The target was a thiamine-binding protein domain-containing protein from Clostridia, possibly represented here by just one domain. Its binding site was a largely helical surface, rich in aspartate and glutamate, with a few nonpolar side chains among the acids.

Target sequence: MCSVEKITSCQISFTPIGSVEYLSEIRQVLDIIKDSGLEYDVGTISTVVIGGKDRVFKLISDIYEAMDDICNFTIDVKISNLCGCGK

The binder was a nanobody (VHH) that began as: QLQLVETGGGLVKPGGSLRLSCVVSGFPVRFYILAWVRQAPGKELEWVSSIFAYLGRKYYEDSVKGRFTISTDNAKNTLYLQMSSLKPEDTAVYYCARVRRRDIRDPSKFRHWGQGTQVTVSS

Here is the predicted structure of the unmutated complex.
Amino acid sequence: MCSVEKITSCQISFTPIGSVEYLSEIRQVLDIIKDSGLEYDVGTISTVVIGGKDRVFKLISDIYEAMDDICNFTIDVKISNLCGCGK
Amino acid sequence: QLQLVETGGGLVKPGGSLRLSCVVSGFPVRFYILAWVRQAPGKELEWVSSIFAYLGRKYYEDSVKGRFTISTDNAKNTLYLQMSSLKPEDTAVYYCARVRRRDIRDPSKFRHWGQGTQVTVSS
């Protein structure tokens, strides 16, 4: 059962571009996701995050802002209002 | 929105100590590279120190090494500069700022500057 809050799911794939320290940069993004307190599941090529809409959108923004200081990158996101609660 | 606010400046005698604080809101300090920069009257901006708390890396301009210590308190989301053995040459407005793209020493590349706090070292 989804909560009364609007629940959002998001698949995030962060790809550093032209960096020799790319593993450290990927780890930093994973730590930002962990620090957010949202439910998450780390996959092989992406991480799925589930939570309130505003918190999920803030997380995406936080990743961008933090990593903008660090490296060039792309972020691929897939965002859905399908929370998976009703399996 | 990232915001930085400096406090702790003041008048101090040569040889004295002062601790500057930069309260950061909008995002955890441990994931930013942050810097202290100073500007004496009529002078260019001079980089003082930078920190990347996530990697535990600290950097200092040569003239302040051994006298100044940069640190963060992640629970208070605050950046500090502990200054000791202060000299008249340290007189300046001190700013905290966000470092861009690991250009840790070049103030022309920094973003999200605070308003500054005056430090005066005088007899």
């Amino acid at each position: 059962m989804c909560s009364v809050e609007k629940i959002t799911s998001c698949q995030i794939s962060f790809t550093p571009i032209g960096s020799v320290e790319y593993l450290s940069e990927i780890r930093q993004v994973l730590d930002i996701i962990k620090d957010s307190g949202l439910e998450y599941d780390v996959g092989t090529i992406s991480t799925v995050v589930i939570g309130g809409k505003d918190r999920v959108f803030k997380l995406i923004s936080d990743i961008y802002e933090a990593m903008d200081d660090i490296c060039n990158f792309t972020i691929d996101v897939k965002i859905s209002n399908l929370c998976g609660c009703g399996k | 929105q990232l915001q930085l606010v400096e406090t702790g400046g003041g008048l101090v005698k040569p040889g004295g100590s002062l601790r500057l604080s930069c309260v950061v809101s909008g995002f955890p300090v441990r994931f930013y590279i942050l810097a202290w920069v100073r500007q004496a009257p009529g002078k260019e901006l001079e980089w003082v120190s930078s920190i990347f708390a996530y990697l535990g890396r600290k950097y200092y301009e040569d003239s302040v090494k051994g006298r100044f210590t940069i640190s963060t308190d992640n629970a208070k989301n605050t950046l500090y500069l502990q200054m000791s053995s202060l000299k008249p040459e340290d007189t300046a407005v001190y700013y905290c700022a966000r470092v861009r793209r690991r250009d840790i020493r070049d103030p022309s590349k920094f973003r999200h500057w605070g308003q500054g706090t005056q430090v005066t070292v005088s007899s």

All structures and outcomes here were computed rather than measured, so real binding may differ. Residues are numbered sequentially along each chain, not by an antibody scheme.

In the starting model, the binder's CDR1 loop lay against target residues including Ile32 and Ala66, CDR2 met Gln28, Asp31 and Ile70, and CDR3 ran along the stretch from Glu65 to Asn72. Each trial altered the template, meaning the best design so far, and was judged against it.

Once R100Y was made in trial 1, the binder was predicted to grip the target more loosely than the template did. Arg100 in CDR3 had only grazed target Asp69, and the tyrosine variant could not be placed reliably. Losing a positive charge beside an acidic surface may have been the cost. The template stood.

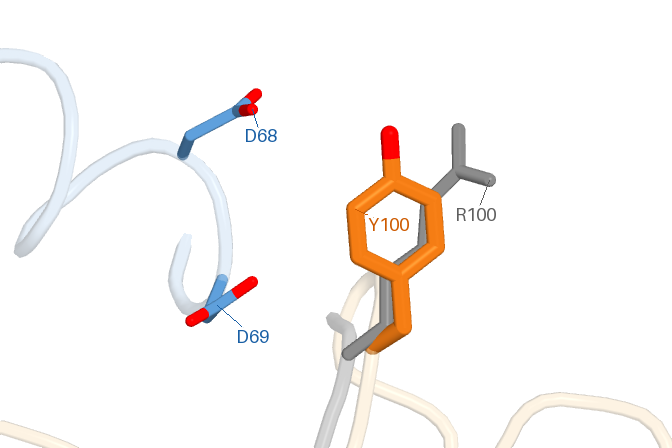
R100Y near target Asp68 and Asp69, with the old side chain in gray, the new one in orange and target residues in blue. Throughout, dashed lines are the polar contacts of just the one model drawn; a bond that most other predictions lack is treated as absent in the text.

In trial 2, the binder with V99A was expected to bind far more avidly than the template. Valine and alanine alike made only glancing contact with target Asp69, but their CDR3 neighbors changed. Binder Arg100 settled against Asp69, and binder Arg101 traded a hydrogen bond to target Asn72 for salt bridges with Glu21 and Glu25. The smaller side chain perhaps let the loop present its charges better. V99A was carried forward.

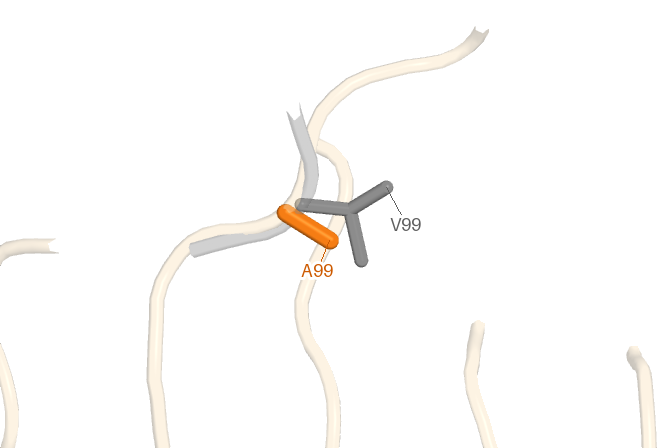
V99A in the binder, with no target residue near enough to be drawn.

Engineered into the template in trial 3, the R100H mutation loosened predicted binding. The binder's arginine now rested on target Asp69 and hydrogen-bonded to the backbone of Asp68, whereas histidine kept only the packing. Like tyrosine before it, histidine is mostly uncharged and lacks arginine's flexible reach, which may explain why neither suited this position. Arginine stayed.

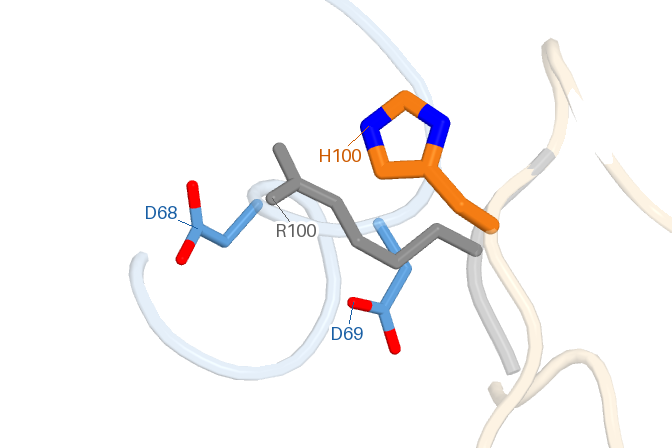
R100H beside target Asp68 and Asp69.

In the model for trial 4, R98I appeared to leave the binder worse at binding the target. Arg98 in CDR3 had formed salt bridges with target Glu65 and Asp69 and a hydrogen bond to the Glu65 backbone. Isoleucine, whose side chain can do neither, merely brushed Asp69. Binder Arg111 took over the backbone bond but gave up its salt bridge with target Asp68, apparently an inadequate exchange. The mutation was dropped.

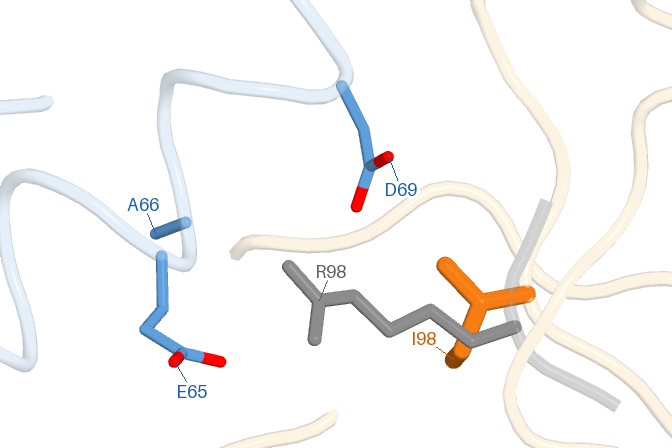
R98I with target Glu65, Ala66 and Asp69.

Carrying G26N in trial 5, the binder was essentially unchanged in predicted binding relative to the template. Gly26 in CDR1 had only skimmed target Lys58, and asparagine made similarly faint contact with Lys58 and Asp62. The position seemed too peripheral for an added amide to matter, and glycine was retained.

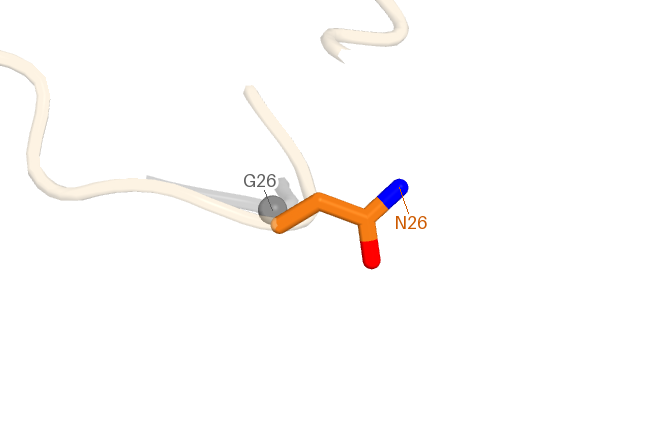
G26N in the binder, with no target residue close enough to show.

Once R98Y+A99P was introduced in trial 6, the modelled grip on the target was far looser than the template's. No dependable pose emerged. Tyrosine removed the charge that binder Arg98 had offered target Glu65 and Asp69, while proline could have constrained the CDR3 backbone next door. Their separate effects could not be told apart, and neither was kept.

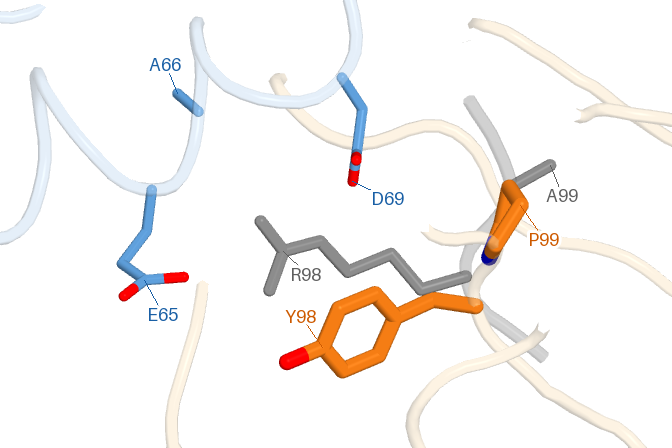
R98Y+A99P with target Glu65, Ala66 and Asp69.

In trial 7, the binder with Y54E was expected to bind far less avidly than the template. Tyr54 in CDR2 had lain against target Gln28 and Asp31 and hydrogen-bonded to the latter. The variant's placement was uncertain, but exchanging that ring for a negative charge near an aspartate plausibly combined lost packing with repulsion. Tyrosine remained.

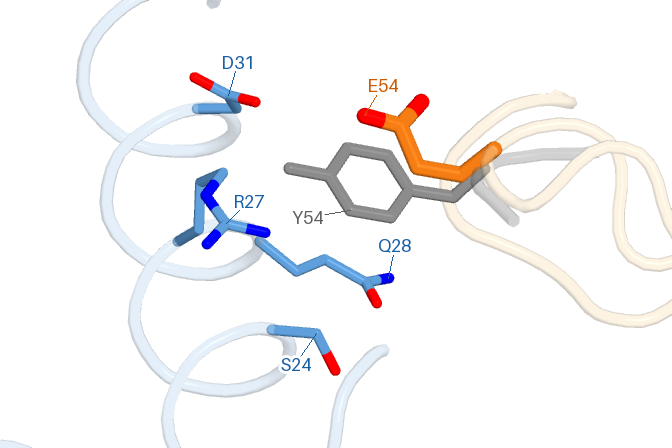
Y54E laid onto the earlier design's pose, with target Ser24, Arg27, Gln28 and Asp31.

Built into the template in trial 8, Y54T greatly loosened computed binding. Again there was no trustworthy pose to inspect. Threonine has a hydroxyl but is much shorter than tyrosine, so it probably could not reproduce the contacts with target Gln28 and Asp31. Since it is neutral, a large loss here evidently did not require charge repulsion. The template was unchanged.

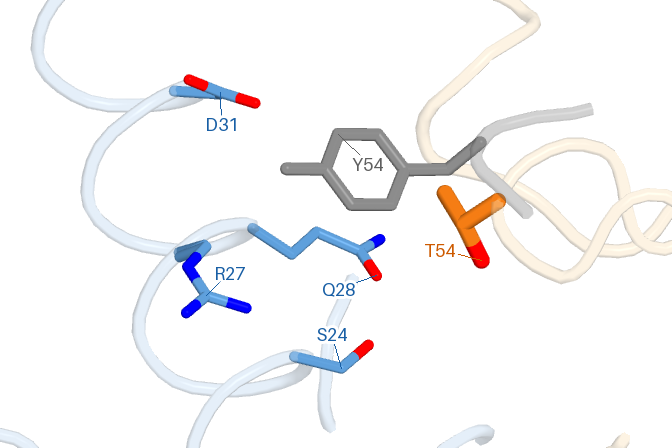
Y54T near target Ser24, Arg27, Gln28 and Asp31.

As modelled in trial 9, R101K appeared to leave the binder better at binding the target. Lysine did what arginine had done at this CDR3 position: it formed salt bridges with target Glu21 and Glu25, leaned on Ile70 and shared a backbone-to-backbone hydrogen bond with Asp69. The contacts therefore did not explain the gain. R101K joined the template.

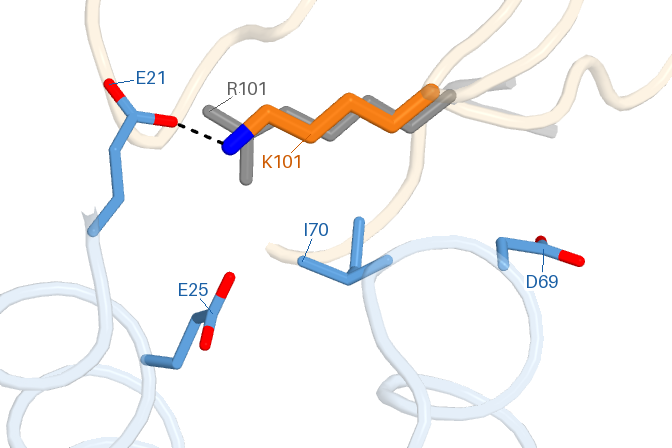
R101K among target Glu21, Glu25, Asp69 and Ile70.

Carrying Y54R in trial 10, the binder was severely impaired in predicted binding. In this template, binder Tyr54 hydrogen-bonded to the backbones of target Arg27 and Gln28 in addition to its earlier contacts. The arginine variant could not be positioned with confidence. Even near target Asp31, a positive charge seemed no substitute for the fit of the tyrosine, and the mutation was discarded.

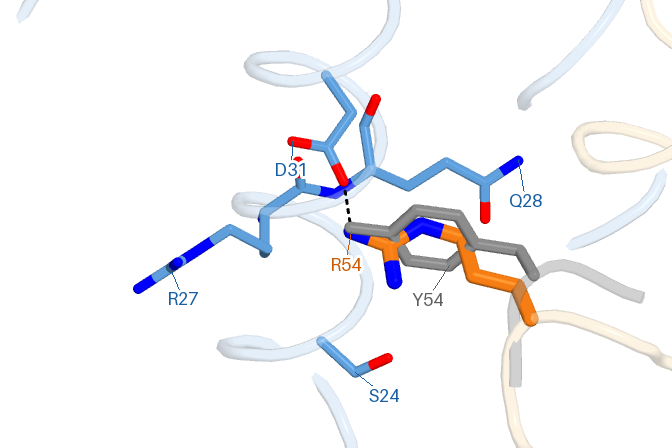
Y54R with target Ser24, Arg27, Gln28 and Asp31.

Once Y32L was made in trial 11, the binder was predicted to grip the target more tightly than the template did. Tyr32 in CDR1 had packed against target Glu65 and Ala66 and hydrogen-bonded to the Ala66 backbone, whereas leucine scarcely reached Asp69. Binder Phe31 and Tyr54 also lost hydrogen bonds to target Gln28, but binder Phe27 gained packing against target Glu65. The smaller residue may have let CDR1 seat better, although the contacts alone did not account for the improvement. Y32L was carried forward.

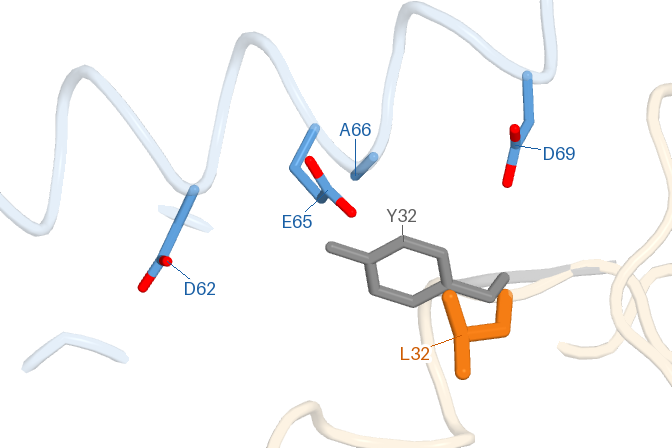
Y32L near target Asp62, Glu65, Ala66 and Asp69.

In trial 12, the binder with Y54A was expected to bind less avidly than the template. Alanine still touched target Gln28 but lost tyrosine's packing on Asp31 and its hydrogen bonds to Asp31 and the Arg27 backbone. Elsewhere, binder Phe52 replaced Phe31 against target Gln28, binder Lys101 gained a salt bridge with target Glu25, and binder Arg30 lost its bridge to target Asp31. The reshuffling apparently did not make up for the tyrosine, which was retained.

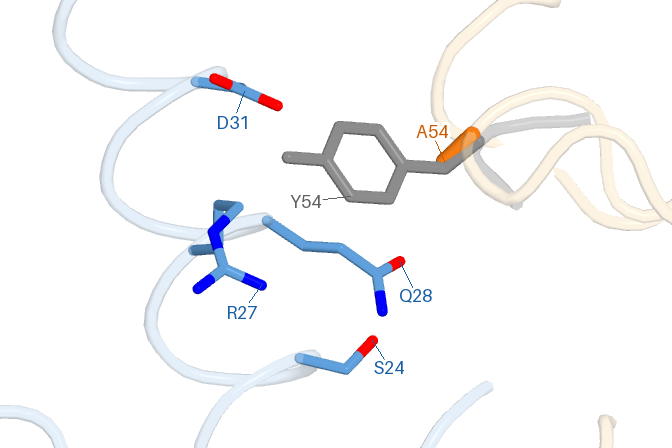
Y54A beside target Ser24, Arg27, Gln28 and Asp31.

Engineered into the template in trial 13, R30S weakened modelled binding. Arg30 in CDR1 had formed salt bridges with target Asp31 and Asp35, while serine found no lasting contact. Binder Phe27 also came away from target Glu65. A short, neutral side chain was presumably unable to engage these acids, and the mutation was set aside.

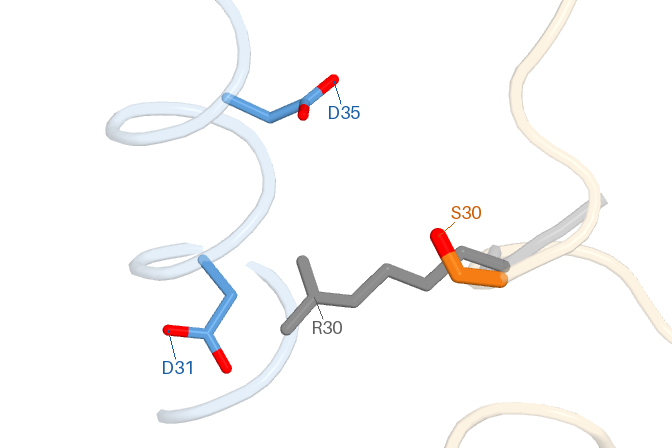
R30S with target Asp31 and Asp35.

In the model for trial 14, K101G appeared to leave the binder far worse at binding the target. Glycine preserved the backbone hydrogen bond with target Asp69, but the salt bridge to Glu21 and the packing on Ile70 vanished, as did binder Phe27's contact with target Glu65. This suggested that the side chain supplied much of the position's value, though glycine may also have made CDR3 floppier. Lysine stayed.

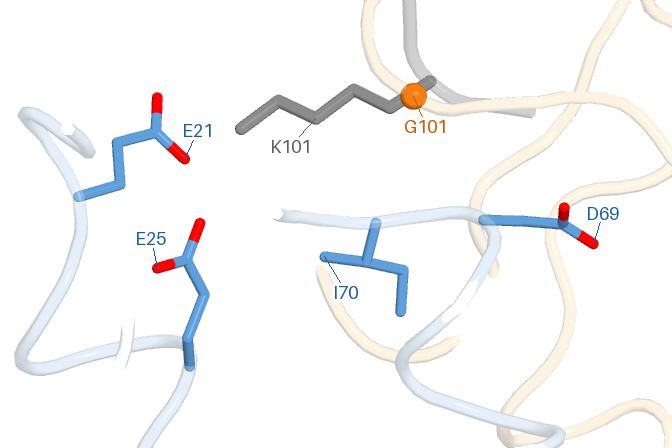
K101G with target Glu21, Glu25, Asp69 and Ile70.

Carrying R30S+L55F in trial 15, the binder was impaired in computed binding relative to the template. Serine again forfeited the salt bridges to target Asp31 and Asp35. In CDR2, phenylalanine pressed against target Ser24, which leucine had only grazed. Binder Phe31 lost its packing on target Gln28, and binder Tyr54 its bond to the target's Arg27 backbone. L55F did not rescue R30S, but its effect alone was untested. Neither was adopted.

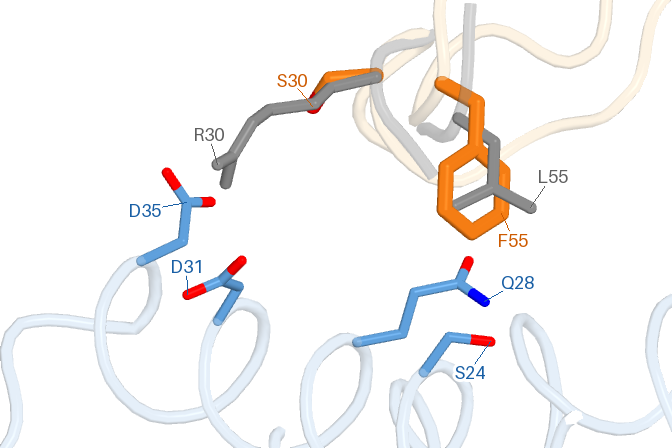
R30S+L55F with target Ser24, Gln28, Asp31 and Asp35.

Once R30Y+F52L was introduced in trial 16, the binder was predicted to hold the target more loosely than the template did. Tyrosine at binder position 30 made no stable contact, suggesting that bulk could not replace charge there. In CDR2, Leu52 hardly reached target Ile70, on which phenylalanine had rested. New hydrogen bonds from binder Tyr54 and Arg100 to the backbones of target Gln28 and Asp68, respectively, seemed not to compensate. Either mutation could have contributed, and both were dropped.

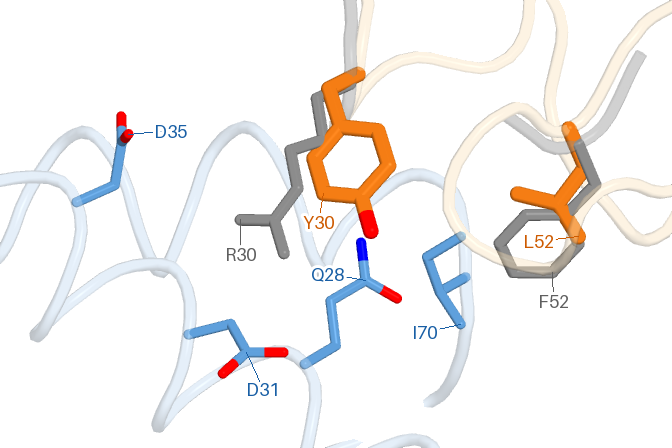
R30Y+F52L with target Gln28, Asp31, Asp35 and Ile70.

In trial 17, the binder with F31W+F52Y was expected to bind more avidly than the template. Trp31 in CDR1 kept phenylalanine's packing on target Gln28, Asp31, Ile32 and Asp35 and extended it to Ala66. Binder Tyr52 kept a ring on target Ile70 and added a hydrogen bond to Gln28. Binder Lys101 gained a salt bridge with target Glu25, while binder Arg30 lost its bridge to target Asp31. Both aromatic changes plausibly built on an existing fit, but neither could be credited alone. They entered the template together.

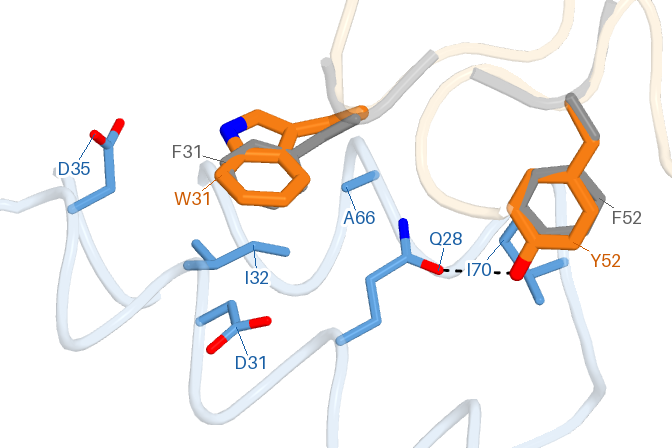
F31W+F52Y among target Gln28, Asp31, Ile32, Asp35, Ala66 and Ile70.

Placed in the template in trial 18, Y54I loosened predicted binding. Isoleucine packed against target Gln28 and Asp31 but could not hydrogen-bond to Asp31 or the Arg27 backbone. Binder Trp31 exchanged its packing on target Gln28 and Asp31 for hydrogen bonds to Gln28 and Asp35 and contact with Asp62, and binder Arg100 lost a salt bridge with target Asp68. Together with the other replacements, this suggested that position 54 needed both tyrosine's ring and its hydroxyl. The template stood.

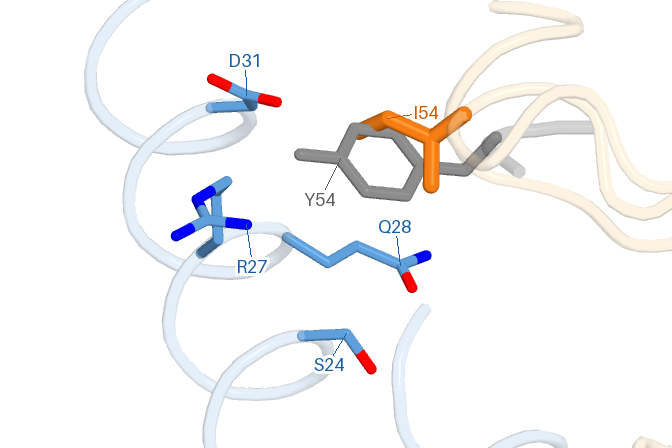
Y54I near target Ser24, Arg27, Gln28 and Asp31.

As modelled in trial 19, R111H appeared to leave the binder neither clearly better nor worse at binding the target. At this CDR3 position, a salt bridge with target Asp69 became a hydrogen bond. The backbone of binder Trp31 gained a hydrogen bond to target Gln28, while binder Arg100 lost its bridge to target Asp68. A polar contact may have sufficed here, but with no gain, arginine was kept.

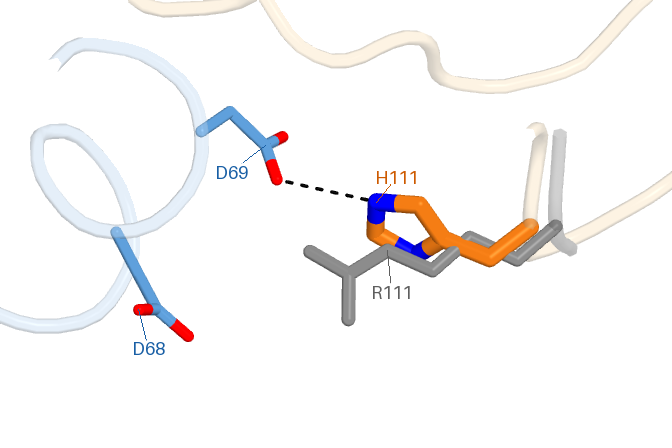
R111H beside target Asp68 and Asp69.

The best design overall came from trial 17. It carried F31W+Y32L+F52Y+V99A+R101K, had a confidently modelled interface and was predicted to bind far better than the starting nanobody.

Final sequence: QLQLVETGGGLVKPGGSLRLSCVVSGFPVRWLILAWVRQAPGKELEWVSSIYAYLGRKYYEDSVKGRFTISTDNAKNTLYLQMSSLKPEDTAVYYCARARKRDIRDPSKFRHWGQGTQVTVSS

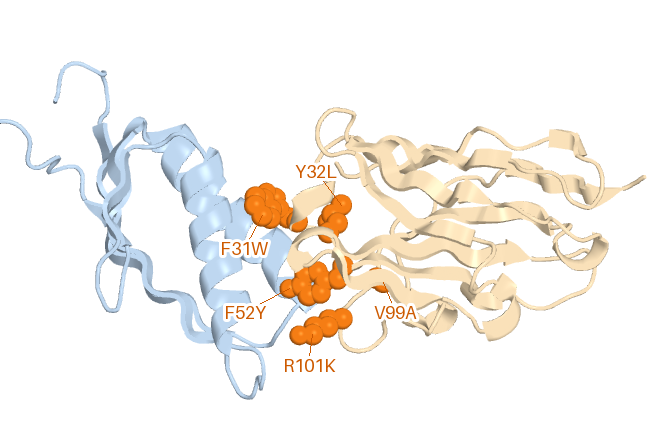
The whole final complex, with the target in pale blue, the binder in pale orange and side chains that differ from the start as orange spheres.

The predictions favored a binder that met this target's acids with long, positive side chains: Arg30 facing target Asp35, Arg98 facing Glu65 and Asp69, Arg100 facing Asp68 and Asp69, and Lys101, in preference to arginine, facing Glu21 and Glu25. They also favored aromatic residues against the helices. Binder Tyr54, on target Gln28 and Asp31, outranked every replacement tried, and binder Trp31 and Tyr52 were preferred as a pair, covering target Ile32, Ala66 and Ile70. Smaller residues did better at two supporting binder positions, leucine at 32 and alanine at 99, while positions 26 and 111 tolerated the substitutions tested. The changes to avoid, by these predictions, were replacing the binder's Tyr54, even with a positive residue, and removing the charge at binder positions 30, 98, 100 or 101.